# Design review: a minibinder against a Bacillota SGNH esterase

Target, an SGNH hydrolase-type esterase domain-containing protein (possibly one domain of it): MKTNTSIFAFIGDSITEGWGLADYLHERYTTWLQDRFPQYEFLNFGSSGATLQSQFDMGYQHTLAFSASQKADIDKVFLFLGANDVWYWTSEKTFKEEYEHLINQYKKSDVILITPLQMNVGSYAERKLAQIRKLILEIGAEHGFAVIDLYTLSKKDWLSFDGIHPTAAGQKHIADAIGNWINQHPEFF

Starting binder, 90 residues: MRLLIAVAKVKTEEGIKGVLISADEGEVIIIRSESFLEFLIRMLEYMDPDDYKEVPVTDEDRDKVKEVVAKELGVSKEDVEILKEKLFEK

The two are predicted to dock like this:
Amino acid sequence: MKTNTSIFAFIGDSITEGWGLADYLHERYTTWLQDRFPQYEFLNFGSSGATLQSQFDMGYQHTLAFSASQKADIDKVFLFLGANDVWYWTSEKTFKEEYEHLINQYKKSDVILITPLQMNVGSYAERKLAQIRKLILEIGAEHGFAVIDLYTLSKKDWLSFDGIHPTAAGQKHIADAIGNWINQHPEFF
Amino acid sequence: MRLLIAVAKVKTEEGIKGVLISADEGEVIIIRSESFLEFLIRMLEYMDPDDYKEVPVTDEDRDKVKEVVAKELGVSKEDVEILKEKLFEK
Repeated sequence: MKTNTSIFAFIGDSITEGWGLADYLHERYTTWLQDRFPQYEFLNFGSSGATLQSQFDMGYQHTLAFSASQKADIDKVFLFLGANDVWYWTSEKTFKEEYEHLINQYKKSDVILITPLQMNVGSYAERKLAQIRKLILEIGAEHGFAVIDLYTLSKKDWLSFDGIHPTAAGQKHIADAIGNWINQHPEFF
Repeated sequence: MRLLIAVAKVKTEEGIKGVLISADEGEVIIIRSESFLEFLIRMLEYMDPDDYKEVPVTDEDRDKVKEVVAKELGVSKEDVEILKEKLFEK
């Protein structure tokens, strides 16, 4: 019987796309994951600037990356959005509803949630990110989705001068954290 | 220690490009879309990094931003239009 390679897709923003890196196709975290796990196929559907909330022009569901992800045959979806919503905020209720709506667009796949990284751009952003992290953890608990809590694992020295986007070394740290999680949860793979 | 950060538009041979700049470090990053350019301007409005205090940007600082961009992209300083800038000092 023929076996198919499992396809893992990362749904994300500029951090997933690799913005700001000199050689982003080789330095972004999904490339490191692909190198570490040659038995899987890793797809990158990052879209720089994307918010979770769809009422904004940069909403992920309006992007070409979203459209492409809907055409792919995906086994696992890693949902890594919410960081940009710091600056485009409405309410907890709206954020949760929009997040759950996006999860439902991938209902044919197993969905794993990832909390945003910490930022180094001031207390307003820090408070909002902590709020967004809490909401993502709540969604995971309420609906039975696994959550990779990158917020807690991350460090501010992963970030470039803009306090938001990881350096090449920071991208490697993201890949290490996600890869370690994959190895620690064989029941999903 | 100081951080002079800016967002600008630059006229190049390939057309007008957006850039994010760290002037003291000589770093220039190309912004690939107008929507992302607007996003980065908004981000800079909220920026208030730990252990830094925002201080006024001078004409000398603006000139330094233009000089860095001109050197990195091979253009003249007149081709650089700064859209937003902030200076932070420890």

The site included the target's aromatic W19, W87, Y88 and F161. The binder's strands lay against W19 and F161, its first helix reached from W19 to W87 and Y88, and the following loop ran past V121. Every structure, gain, loss and tie described here was computed rather than measured.

## 1. L to Y at position 20

Binder L20, on the second strand, touched target W19 and F161. Mutation to Y was predicted to be inconsequential. The tyrosine kept both partners and hydrogen-bonded to target D162, but contacts lost elsewhere may have offset this. The starting design remained the current lead.

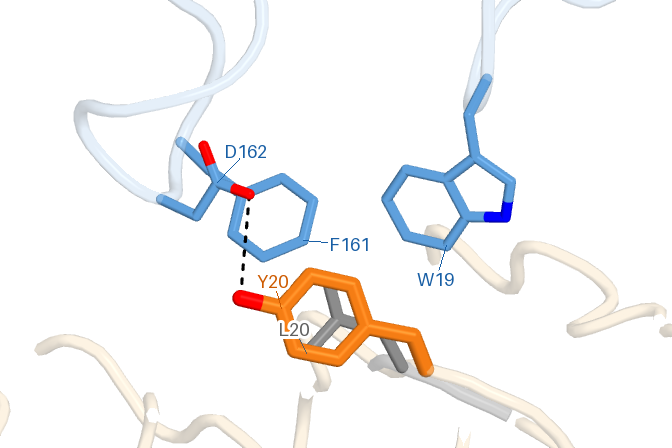
L to Y at position 20 beside W19, F161 and D162, with the old side chain gray, the new one orange and target residues blue. Throughout, dashed lines are the polar contacts of just the one model drawn; the discussion ignores those that don't recur across predictions.

## 2. F to M at position 39

In the binder's helix, F39 rested against target N84, W87 and Y88. Mutation to M raised predicted affinity greatly, and this variant became the current lead. The methionine kept those contacts and added target G49, while binder R42 gained a hydrogen bond to the target's W87 backbone. A flexible chain probably fitted here better than a rigid ring.

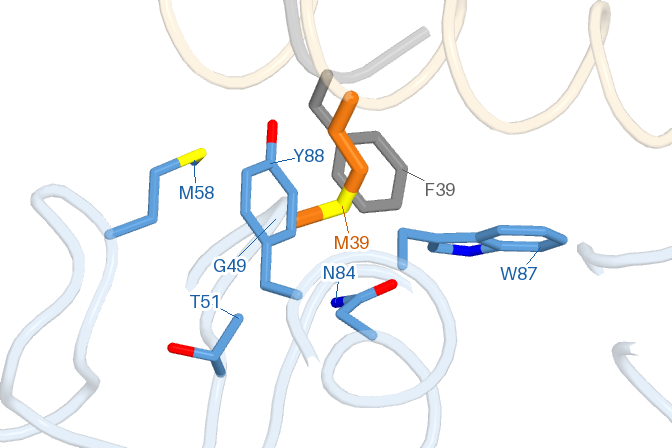
F to M at position 39, with target G49, N84, W87 and Y88.

## 3. P to L at position 49, D to Q at position 50

In the binder's loop, P49 grazed target N120, while D50 made a backbone hydrogen bond to it and a salt bridge to target K156. The predicted outcome was a large loss of affinity. L49 made only glancing contact, and Q50 held no steady partner. Lost charge pairing or lost proline rigidity could have been responsible.

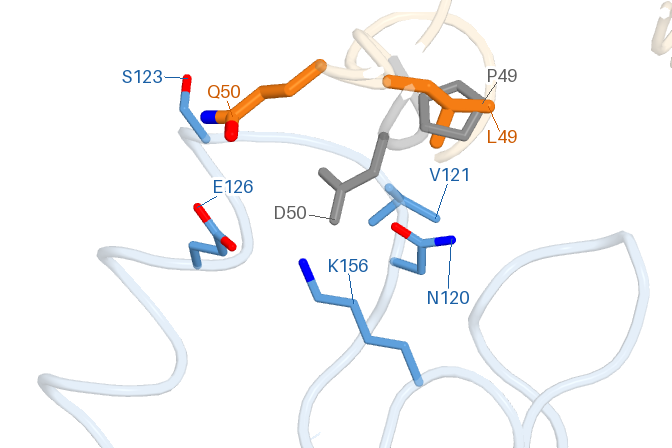
P to L at position 49 and D to Q at position 50, with target N120, V121 and K156.

## 4. M to A at position 43

The binder's helical M43 nestled against target W87, V121 and I164. The outcome of mutation to A was a large loss of modelled binding. The variant could not be placed reliably, but alanine was presumably too short to fill this hydrophobic space.

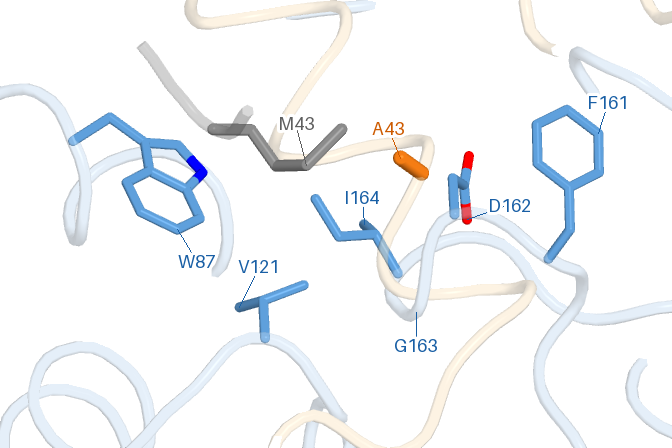
M to A at position 43, overlaid on the current lead's pose, with target W87, V121 and I164.

## 5. Y to M at position 46

Further along the binder's helix, Y46 touched target W87 and Y124. The M variant was expected to bind far less tightly than the current lead. Both contacts survived and binder D51 gained hydrogen bonds to target S123, but the strands lost contacts with target W19, F161 and D162. The ring may have helped orient the whole binder.

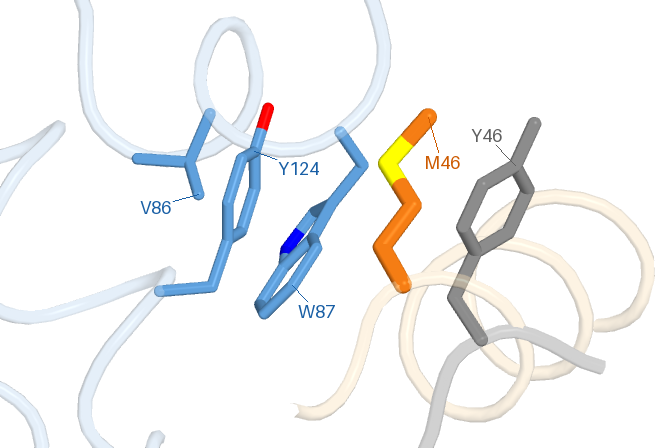
Y to M at position 46 in the variant's pose, with target W87 and Y124.

## 6. D to R at position 50

Binder D50 tied the loop to target N120 and K156. Reversing its charge was computed to make little difference. R50 sat near the like-charged K156 but formed a salt bridge with target E126, so one ion pair apparently substituted for another. The current lead kept D50.

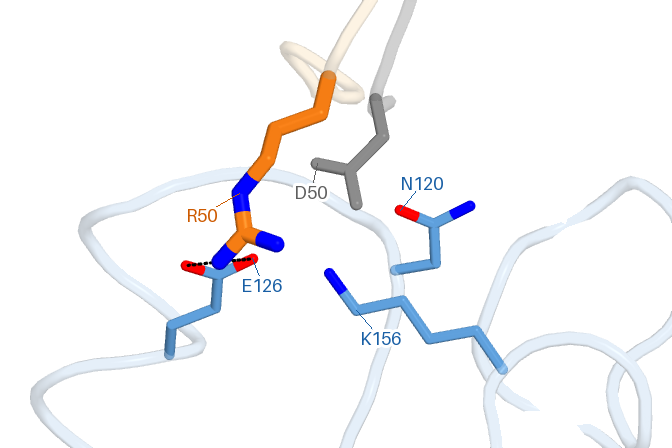
D to R at position 50, with target N120, E126 and K156.

## 7. F to N at position 36

The binder's helical F36 lay across target W19, S48, G49 and M58. Mutation to N sharply lowered predicted affinity. No dependable pose emerged; a small polar amide probably could not replace the broad nonpolar ring.

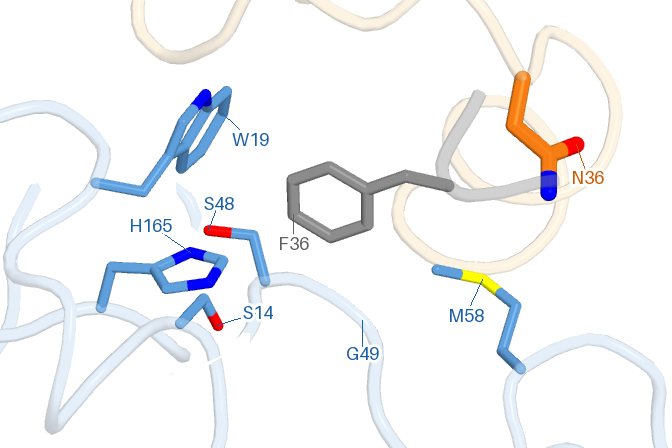
F to N at position 36, overlaid on the current lead's pose, with target W19, S48, G49 and M58.

## 8. D to P at position 50

This mutation again replaced the binder's loop aspartate, the partner of target N120 and K156. The prediction was a large loss of affinity. Proline only brushed target N120 and G122. Unlike aspartate or arginine it offered no salt bridge, and its ring may have distorted the loop.

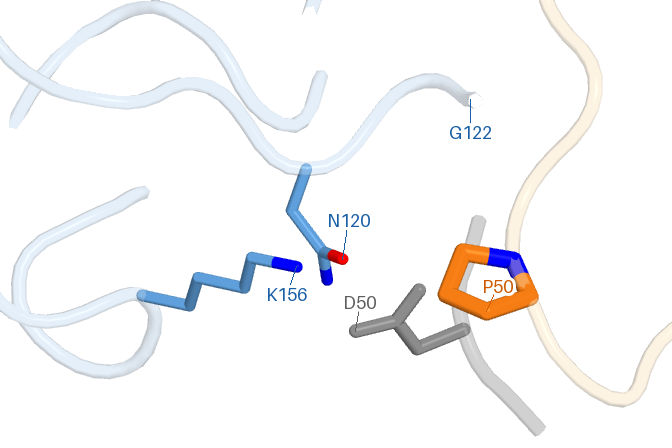
D to P at position 50, with target N120, G122 and K156.

## 9. I to K at position 5

Binder I5, on the first strand, touched target F161 and D162. The outcome was a steep fall in predicted binding. Lysine hardly reached F161 and made no salt bridge with D162, while binder L20 lost target W19 and F161. A charge seemed to disrupt this hydrophobic cluster.

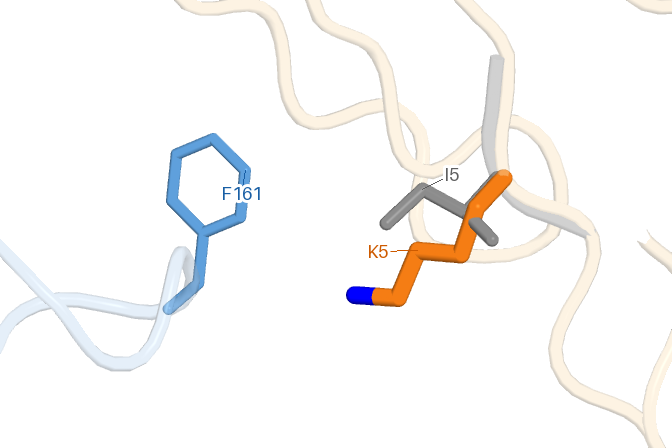
I to K at position 5 in the variant's pose, with target F161.

## 10. L to V at position 3

On the same strand, binder L3 only skimmed target F161. The V variant was expected to bind much more weakly than the current lead. Valine made no lasting contact, and binder I29 and I30 lost their packing and backbone hydrogen bond, respectively, with target W19. Leucine may have supported the sheet's position.

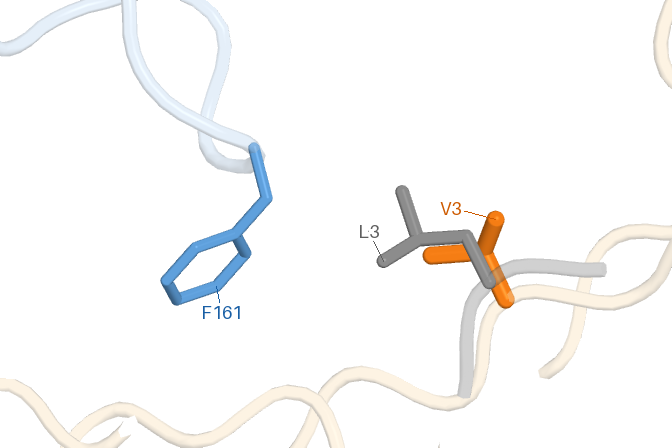
L to V at position 3, with target F161.

## 11. P to D at position 49

The binder's loop residue P49 lightly touched target N120. Mutation to D was predicted to be detrimental. The light contact persisted, but binder D50 lost its hydrogen bond to N120 and its salt bridge to target K156. Proline likely held its neighbour in place.

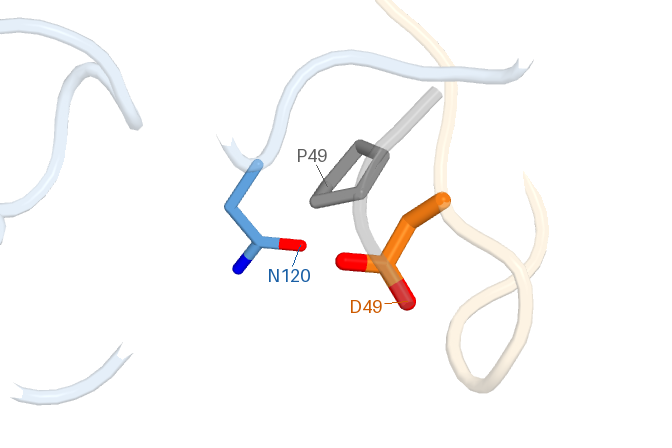
P to D at position 49, with target N120.

## 12. S to L at position 22

Binder S22, on the second strand, sat against target F161. Mutation to L greatly lowered computed affinity. Leucine met target D162 instead, the binder shifted, and its I5 and L20 lost contacts. There was probably too little room for the larger side chain.

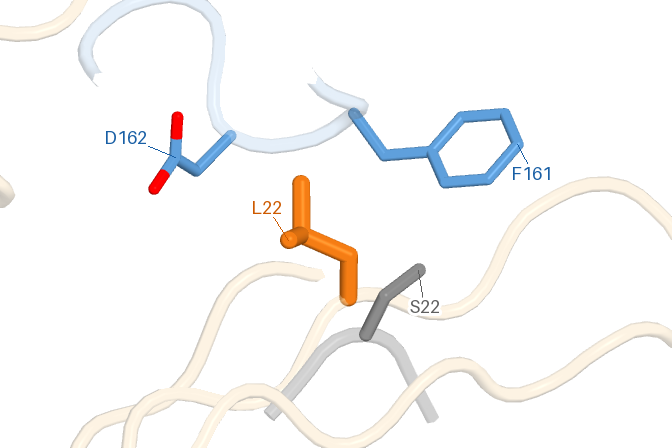
S to L at position 22 in the variant's pose, with target F161 and D162.

## 13. L to M at position 20, R to P at position 32

In the current lead, L20 touched target W19, F161 and D162, while the binder's loop residue R32 had no stable partner. The predicted outcome was a gain of affinity, and both mutations were carried forward. M20 kept the same partners, and P32 settled against W19. Either methionine's flexibility or proline's new packing could explain the gain.

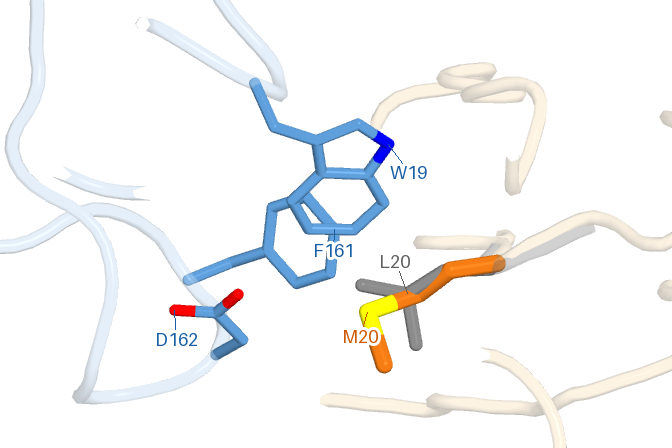
L to M at position 20, with target W19, F161 and D162.

## 14. R to M at position 42, P to L at position 49

The binder's helical R42 touched target W87 and Y88 and hydrogen-bonded to the W87 backbone; binder P49 now rested on target N120. The outcome was a large loss of modelled binding. M42 kept the packing without the hydrogen bond, and L49 only grazed N120. Leucine at 49 also featured in trial 3, but was never tested alone.

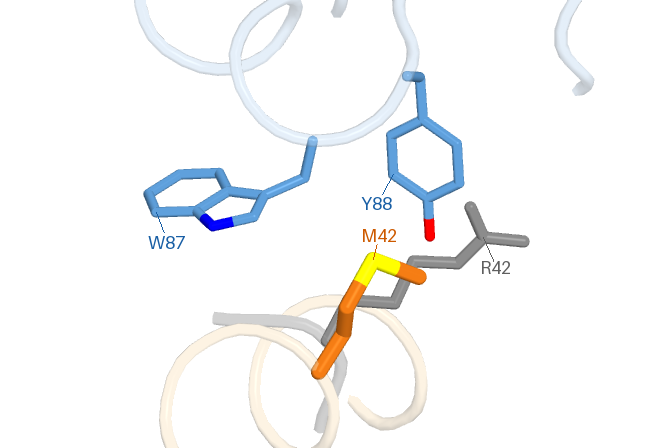
R to M at position 42, with target W87 and Y88.

## 15. E to I at position 27

Binder E27, on the third strand, lay against target F161. The I variant was expected to bind more tightly, and it became the current lead. The contacts were unchanged and did not explain this, although isoleucine plausibly suited both the strand and the aromatic neighbour better.

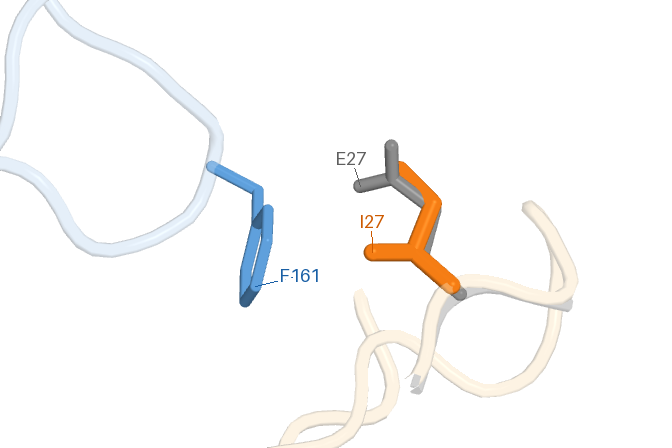
E to I at position 27, with target F161.

## 16. M to Q at position 20, I to S at position 21

On the binder's second strand, M20 contacted target W19, F161 and D162, while binder I21 scarcely reached F161. The pair of mutations was predicted to be strongly detrimental. The pose was uncertain; the polar replacements may have weakened the interface, the fold or both.

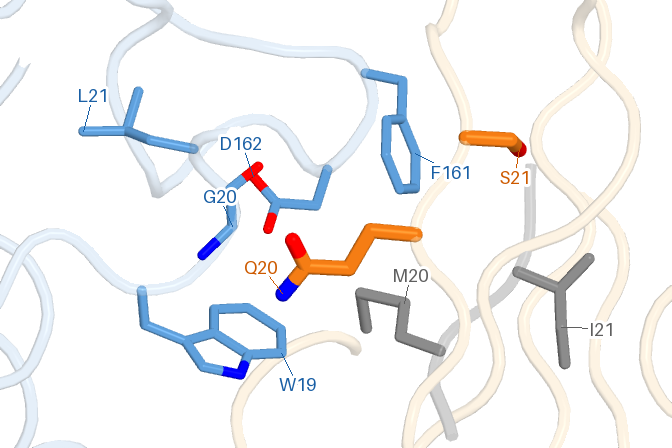
M to Q at position 20 and I to S at position 21, overlaid on the current lead's pose, with target W19, F161 and D162.

## 17. F to N at position 36

This helix mutation recurred on the current lead, where F36 touched target S14, W19, S48 and G49. It again cut predicted affinity sharply. Asparagine hydrogen-bonded to the backbones of S48 and G49 but lost S14 and W19, suggesting that those bonds could not repay the ring's packing.

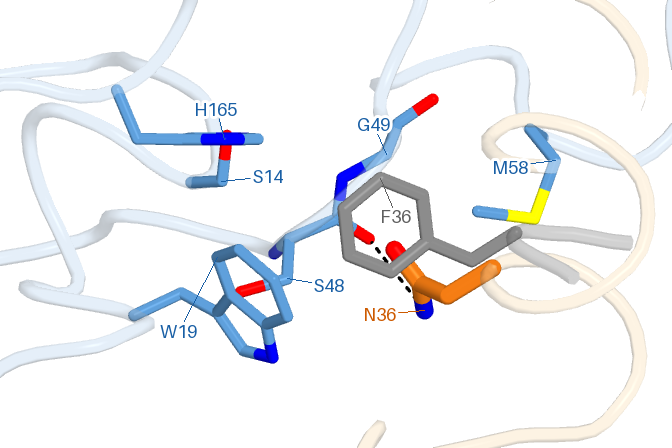
F to N at position 36, with target S14, W19, S48 and G49.

## 18. M to H at position 20

The binder's strand residue M20 bridged target W19, F161 and D162. The predicted outcome of mutation to H was a large loss of affinity. Histidine kept no consistent target contact. Since tyrosine had been tolerated, polarity seemed a likelier cause than ring size.

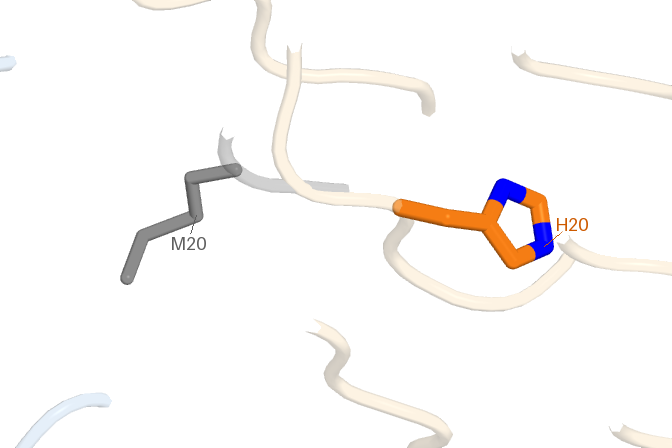
M to H at position 20, with the old binder overlaid on the variant's pose.

## The final design and what the target wants

The best design, from trial 15: MRLLIAVAKVKTEEGIKGVMISADEGIVIIIPSESFLEMLIRMLEYMDPDDYKEVPVTDEDRDKVKEVVAKELGVSKEDVEILKEKLFEK

It carried M20, I27, P32 and M39, had a confidently modelled interface, and was predicted to bind far better than the start.

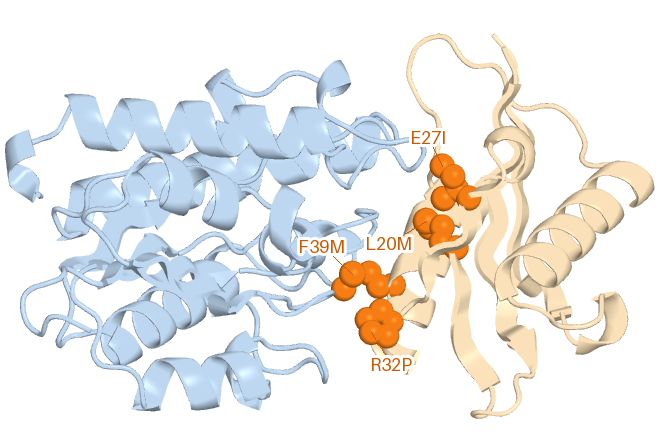
The final complex, with the target pale blue, the binder pale orange and mutated side chains as orange spheres.

The predictions favored a largely nonpolar sheet over target W19 and F161, built from binder L3, I5, M20, I27 and I29, with a small residue at 22. Binder M20 and P32 were supported only as a pair. On the binder's helix, they favored aromatic rings at 36 and 46 and long, flexible methionines at 39 and 43 against target W87. In its loop, they favored proline at 49 and a residue at 50 able to form a salt bridge with target K156 or E126.

The changes to avoid were charged or small polar side chains at binder positions 5, 20 and 36, shorter ones at 3 and 43, and bulk at 22. New hydrogen bonds did not make up for lost packing in these models, and even residues that scarcely met the target could be costly to change.